The binder covers a mixed surface on ribosome-binding factor A from the Terrabacteria group: an early helix, the face of a sheet, and a late helix where hydrophobic side chains lie among charged ones. The structures and outcomes here are all computed predictions, not laboratory measurements.

Target: MPKSYRKERLNELFWQEINSIVLYELSDPRVVDVGVTTVNVAPDLATARVFITPLYSDVDIKSVLKGLNAAQGYIRSQLARRIKIRHIPELVFKIDNIYLEAQRVDAILDALPSTDQTLSPEGEEGSIRV

Starting 90-residue minibinder: SEEIKRMDREIFRRLLEEFRRLSRELYGEDLNDSFLQSMLDSIDEKSERQRRKYIRLLAMLMLRMIKDKGAEELIERLIERVREIVEEVQ

Computed backbone of the complex, before any changes:
């Protein structure tokens, strides 16, 4: 019972901290626009499965996986500073199988206007339209 | 711009409400209003690109919640709700 409850809390802590690192704190240009949906820490705490999803449909997810694997040591060192446990599990990155539904959501959200102009044909050009 | 920030905040707010509904419906959990407000307030500190990533991640988390519970019939409802929110805030 105590170990089971601790595992579920570890899943949540890892999910929170890995998302923060992956979304904002990696410099590898391959790791862009990816989020973590689930973390499953193994019962023996040796590994943690980290399920990722592209946040945009144009993301090269295989390149992201290579970048995440290259960043394993850095990610684990940051987790050690934030999560107070004796051993940070090895991270095993997996693609979440929600990607078909994620593509549908991406198509809807891609219609939103943006001020970052190089990619927004409708944005700030709206005042000069025919 | 401030107009886009306001729009993004409203989208995020409505998605958080949907997240609360799904949490209640699928897990029987009533998310704390203070927690939801703090998440919403955190969006104000983010750049446009960061806000758009959080919006997308929240939608993906809801898809994962639905699949974890085997409630696939709710996927269409969620996608329609996302489309409604996007249309209504523009």
């Amino acid at each position: 019972m105590p170990k089971s409850y601790r595992k579920e809390r570890l899943n949540e802590l890892f999910w929170q901290e890995i998302n923060s690192i992956v979304l904002y704190e990696l410099s590898d240009p391959r790791v862009v626009d990816v989020g973590v949906t689930t973390v499953n820490v193994a019962p023996d705490l040796a590994t943690a499965r980290v399920f990722i999803t592209p946040l945009y449909s144009d993301v090269d997810i295989k390149s992201v996986l290579k970048g995440l694997n290259a960043a394993q040591g850095y990610i684990r060192s940051q987790l050690a500073r934030r999560i107070k446990i004796r051993h940070i599990p090895e991270l095993v990155f997996k693609i979440d199988n929600i990607y078909l539904e994620a593509q549908r959501v991406d198509a809807i959200l891609d219609a939103l206007p943006s001020t970052d102009q190089t990619l927004s044909p409708e944005g700030e050009e709206g005042s000069i339209r025919v | 711009s401030e107009e886009i920030k306001r729009m993004d905040r409203e989208i995020f707010r409505r998605l958080l409400e949907e997240f609360r509904r799904l949490s209640r419906e699928l897990y029987g959990e009533d998310l704390n209003d203070s927690f939801l407000q703090s998440m919403l307030d955190s969006i104000d500190e983010k750049s446009e690109r960061q806000r758009r990533k959080y919006i997308r991640l929240l939608a993906m988390l809801m898809l994962r919640m639905i699949k974890d519970k085997g409630a696939e019939e709710l996927i269409e409802r969620l996608i329609e709700r996302v489309r409604e929110i996007v249309e209504e805030v523009q």

Each variant is built on the current lead, initially this starting design, and compared with it.

## M7Q/E48T

Q: Is M7Q/E48T predicted to make a weaker or stronger partner?

A: Stronger, it appears, and it becomes the current lead. Binder Gln7 loses methionine's packing on target Leu112 and Pro113, while Thr48 keeps target Ser114 but drops the hydrogen bonds to Thr115. These losses hardly explain a gain, though binder Phe35 newly settles against the early helix.

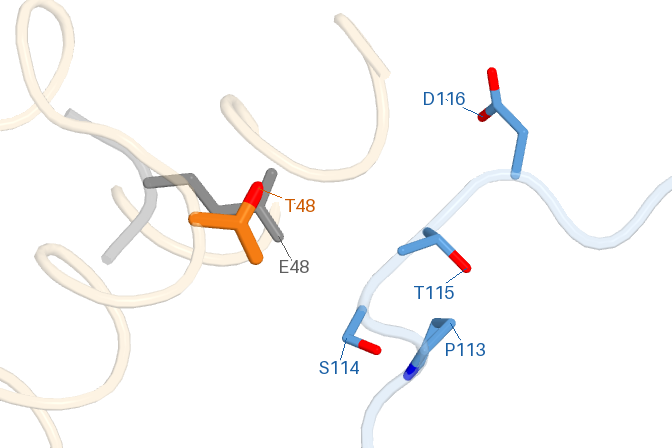
E48T near target Ser114 and Thr115, with the old side chain gray, the new orange and target residues blue. Each close-up shows one of several predicted models, with close polar atoms joined by dashes; some don't hold up in repeat predictions, and the text doesn't count them.

## R56N/Q90T

Q: Is predicted binding preserved, improved or reduced following R56N/Q90T?

A: Reduced. In the binder's third helix, Asn56 still holds target Leu55 but loses arginine's packing on Tyr56 and Leu109 and its salt bridges to Asp106 and Asp110. Binder position 90 only grazes the target, so losing the long, positive side chain is the likelier cause.

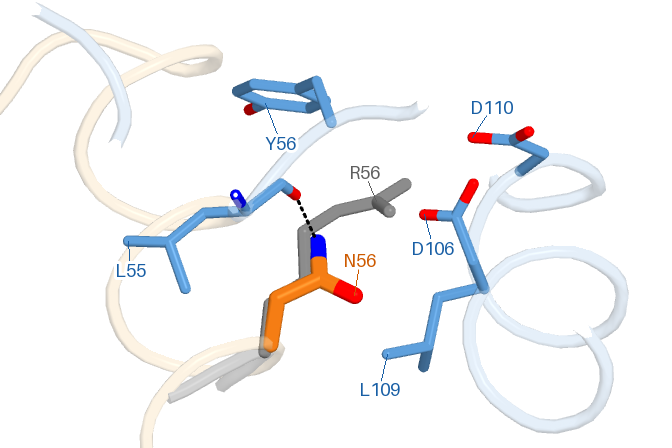
R56N beside target Leu55, Asp106 and Asp110.

## F35Y/L57N

Q: How does F35Y/L57N fare in the prediction?

A: Far worse. The binder shifts, losing Phe35's packing along the target's early helix and Leu57's against target Gly35 and Leu55. Neither replacement finds a steady contact, and this variant alone cannot apportion blame.

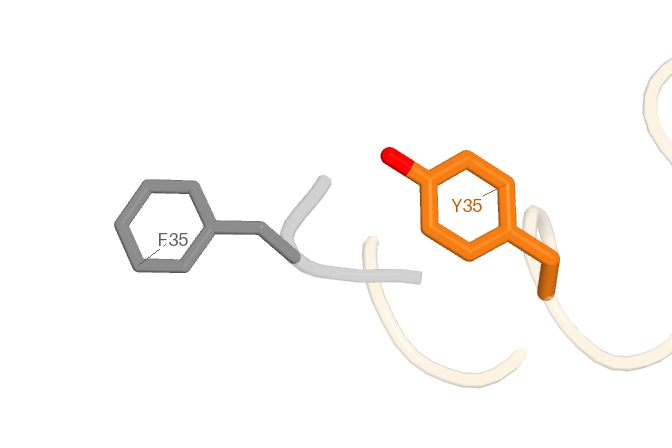
F35Y, with the old binder laid onto the new pose and no target residue near enough to draw.

## L57D/V86W

Q: Could L57D/V86W cost the binder some of its modelled grip?

A: Yes, it loosens greatly, leaving no reliable pose. Binder Asp57 puts a charge where leucine packed, and Trp86 adds bulk where valine met target Ile108 and Leu112. Either could hurt, but polar replacements at 57 have now accompanied both large losses.

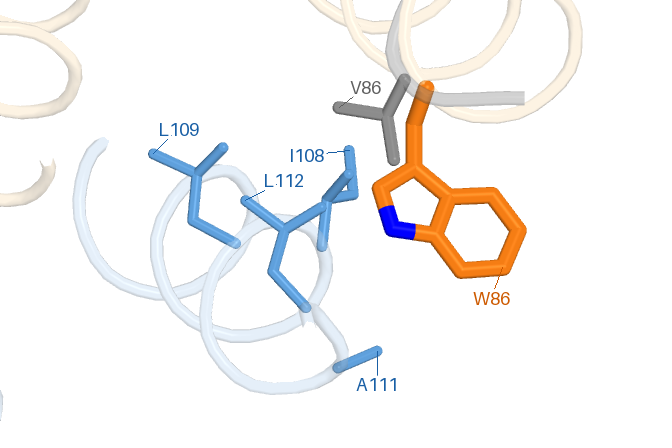
V86W laid onto the earlier design's pose, near target Ile108 and Leu112.

## Q7M/F35Y

Q: Is Q7M/F35Y a better, worse or equivalent predicted binder?

A: Better, and now the current lead. Restored binder Met7 packs on target Leu112 and Pro113. Tyr35, in the binder's second helix, lies against target Trp15, Gln16 and Asn19 and hydrogen-bonds to Ser20's backbone. Tyrosine can evidently fit here, which points to L57N in the earlier setback.

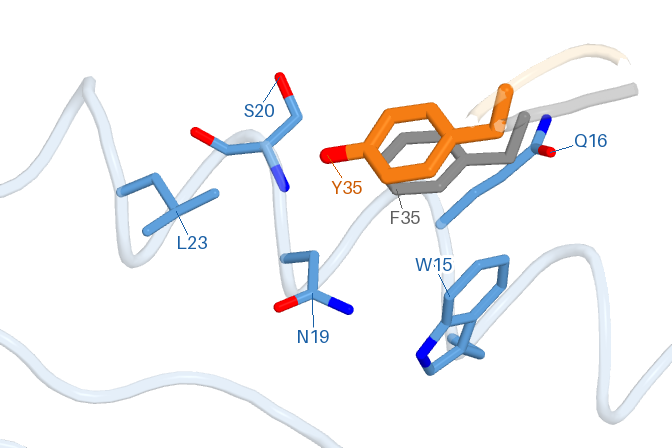
F35Y against target Trp15, Gln16, Asn19 and Ser20.

## I4E/Y54M

Q: Does I4E/Y54M yield a weaker or stronger modelled partner?

A: Apparently neither, so the current lead stays. Binder Glu4 adds a hydrogen bond to target Thr115, while Met54 keeps tyrosine's packing on target Tyr24 but loses its hydrogen bond. These changes may cancel, or both may matter little.

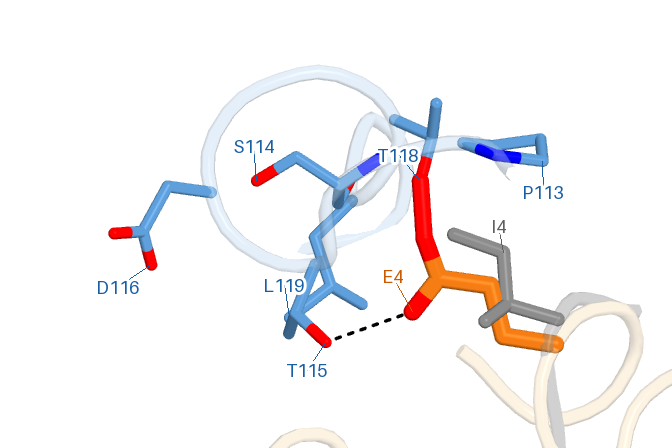
I4E near target Ser114 and Thr115.

## Y35L/M60V

Q: What happens to predicted binding following Y35L/M60V?

A: It is reduced. Binder Leu35 loses target Trp15, Gln16 and the bond to Ser20's backbone. Val60 only brushes target Thr53, Ile98 and Ala102, where methionine packed. Both smaller side chains probably leave space unfilled.

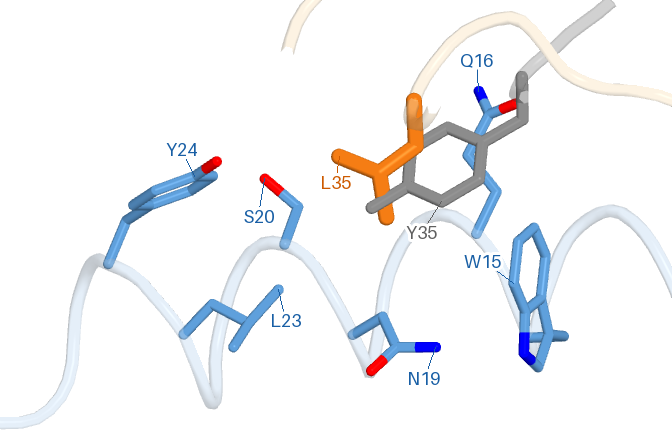
Y35L near target Trp15, Asn19 and Ser20.

## Q50M/M60H

Q: How is Q50M/M60H expected to fare against the current lead?

A: Better, and it takes over. Binder Met50 packs on target Leu23 and Tyr24, where glutamine had no steady contact. His60 retains methionine's packing, adds target Leu55, and hydrogen-bonds to Thr53 and Asp106. Its polar ring seems suited to this partly polar hollow between sheet and helix, though either edit could carry the gain.

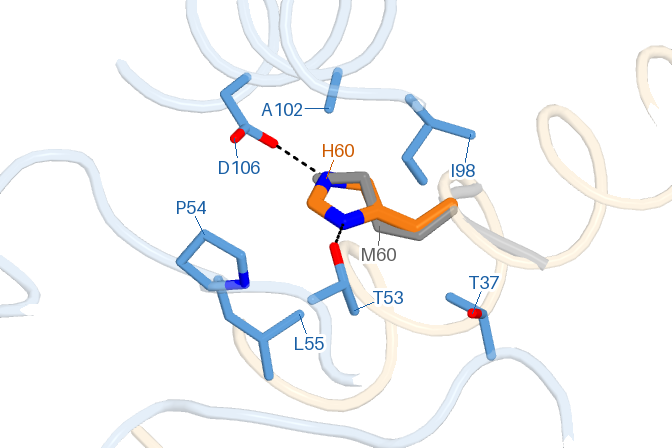
M60H among target Thr53, Leu55, Ile98, Ala102 and Asp106.

## R64D/K67G

Q: Might R64D/K67G loosen the predicted grip?

A: Yes, greatly. Binder Arg64 formed a salt bridge with target Asp96 and a hydrogen bond with Asn97, whereas Asp64 sets negative charge against negative charge. Binder Gly67 abandons the salt bridge to target Glu101 and may also destabilize its own helix.

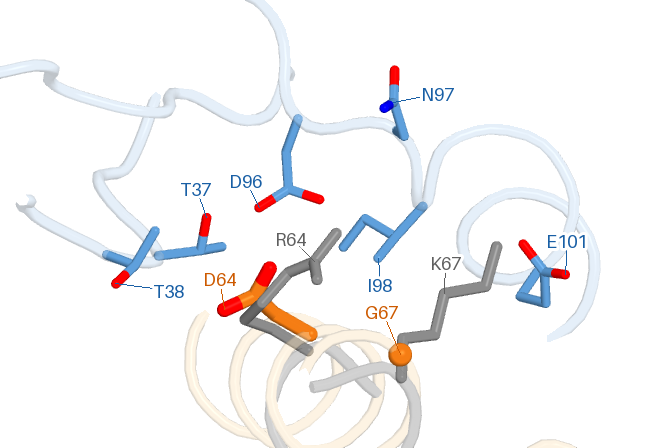
R64D/K67G opposite target Asp96, Asn97 and Glu101.

## K46H/L63M

Q: Does K46H/L63M come out better, worse or equivalent in the prediction?

A: Equivalent, and it is not kept. Binder His46 rests on target Tyr24, which lysine only skimmed. Met63 trades target Ala102 for Ile98 while keeping Glu101, apparently a fair exchange between similar hydrophobic side chains.

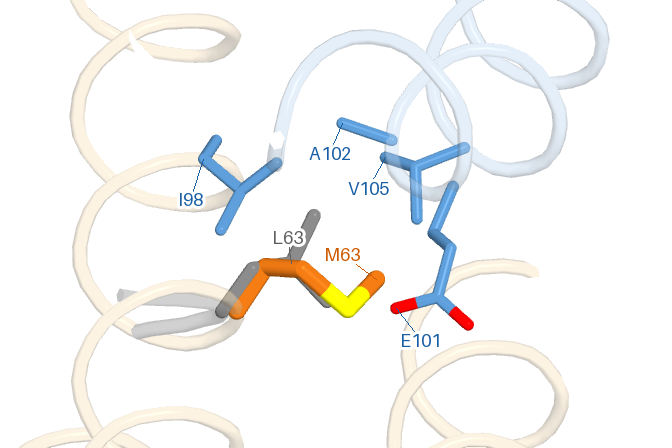
L63M beside target Ile98, Glu101 and Ala102.

## R52H/K53L

Q: Is R52H/K53L expected to be a weaker or stronger partner?

A: Apparently neither, so the current lead stands. Binder His52 keeps target Leu112 but loses the bond to Pro113's backbone. Leu53 gives up the salt bridge to target Asp33 and adds packing on Tyr56, which may compensate.

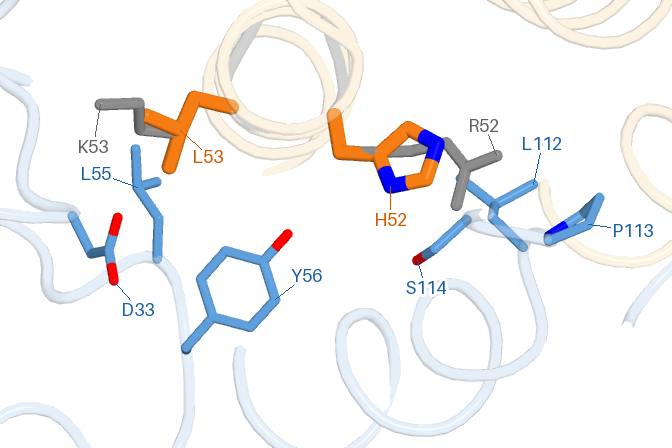
R52H/K53L near target Asp33, Tyr56, Leu112 and Pro113.

## H60W/L63A

Q: Does H60W/L63A preserve, improve or reduce computed binding?

A: It reduces it. Binder Trp60 spreads further across the target and bonds to Pro54's backbone, but loses histidine's hydrogen bonds to Thr53 and Asp106. Ala63 withdraws from target Glu101 and Ala102, touching Ile98 instead. Extra bulk at 60 does not seem to repay these combined losses.

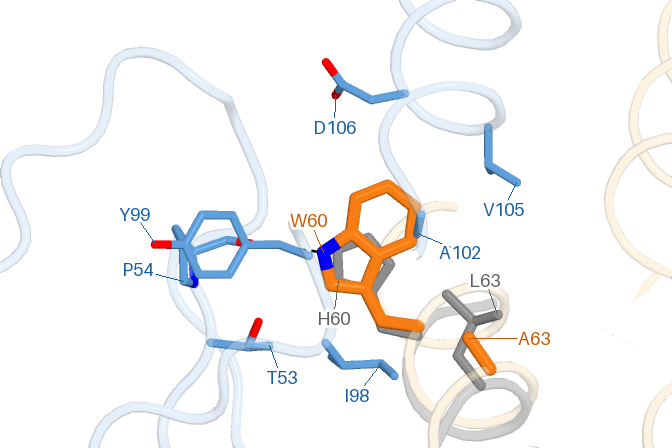
H60W/L63A near target Thr53, Ile98, Ala102 and Asp106.

## R52H/K67E

Q: How does R52H/K67E compare with the current lead in the prediction?

A: About equally, and it is set aside. Binder His52 again loses the bond to target Pro113, and Glu67 trades the salt bridge to target Glu101 for packing on Ile98. That bridge looks dispensable, so R64D, or glycine's flexibility, more likely explains the R64D/K67G loss.

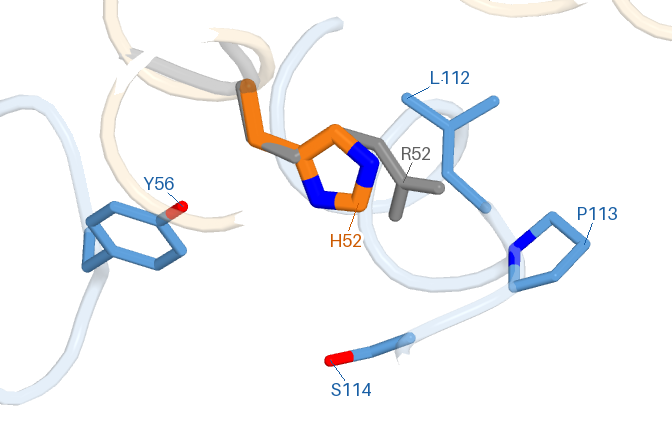
R52H near target Leu112 and Pro113.

## H60D/Q90V

Q: Could H60D/Q90V cost the binder any predicted grip?

A: Yes, the grip loosens. Binder Asp60 still bonds to target Thr53 but loses Leu55, Ala102 and Asp106, although Val90 gains packing on target Pro113. A short, negative side chain is probably a poor match for a hollow bordered by aspartate.

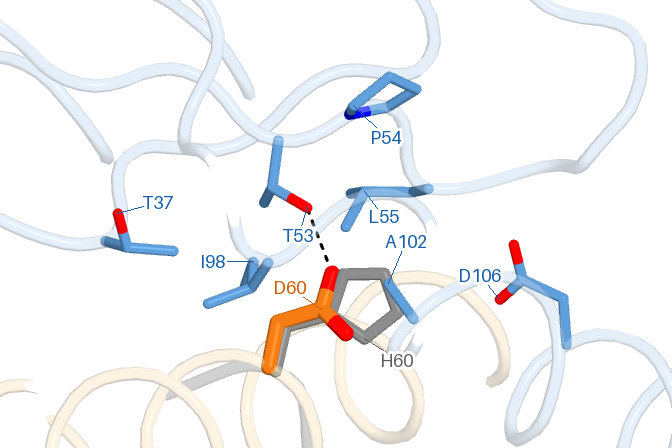
H60D near target Thr53, Ile98 and Asp106.

## R49D/Y54N

Q: Is R49D/Y54N modelled as better, worse or equivalent?

A: Equivalent, leaving the current lead in place. Binder Asp49 turns a salt bridge with target Asp33 into a like-charge encounter, and Asn54 keeps the hydrogen bond to target Tyr24 but loses the packing. The contacts do not explain why this costs so little.

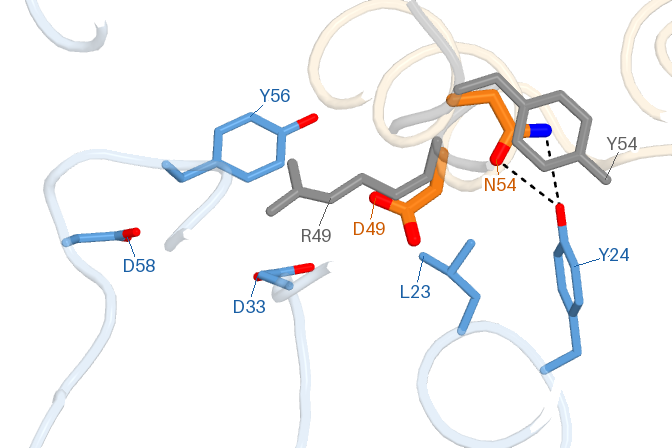
R49D/Y54N near target Tyr24 and Asp33.

## N32D/H60R

Q: Does N32D/H60R give a weaker or stronger predicted partner?

A: Apparently neither, and it is not carried forward. Binder Asp32 gains a salt bridge to target Arg9 but sits near the like-charged Glu12, to which asparagine bonded. Arg60 preserves histidine's packing and bond to target Thr53 and forms a salt bridge with Asp106, so it seems to do the same job.

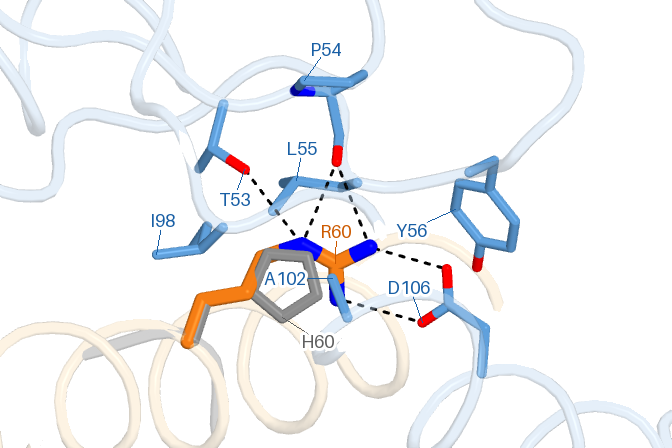
H60R among target Thr53, Leu55, Ile98 and Asp106.

## What this target wants

The best design carries F35Y/E48T/Q50M/M60H and is predicted to bind far better than the start.

Final sequence: SEEIKRMDREIFRRLLEEFRRLSRELYGEDLNDSYLQSMLDSIDEKSTRMRRKYIRLLAHLMLRMIKDKGAEELIERLIERVREIVEEVQ

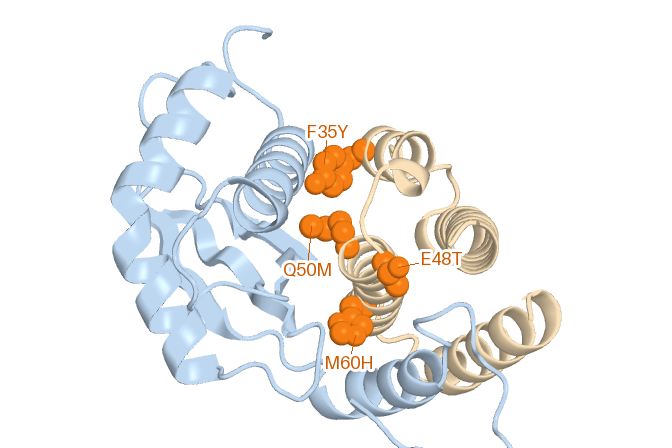
The final complex, with the target pale blue, the binder pale orange and side chains changed from the start as orange spheres.

Since the edits came in pairs, individual roles remain inferences. The predictions favor a binder anchored by its third helix, with Arg56 reaching target Asp106 and Asp110, hydrophobic Leu57 against the sheet, and Arg64 facing target Asp96. At binder position 60 they favor histidine or arginine, which fill the hollow while bonding to both target Thr53 and Asp106.

Along the target's early helix, they favor an aromatic side chain at binder position 35 and methionine at 50. Binder Met7 and Val86 supply hydrophobic cover near target Leu112, while positions 4, 46, 49 and 52 to 54 appear tolerant.

They argue against shortening binder Arg56, putting polar residues at 57, placing aspartate at 60 or 64, and using valine or tryptophan at 60. Charge seems to matter selectively, since the salt bridges to target Asp33 and Glu101 can each be given up at little predicted cost.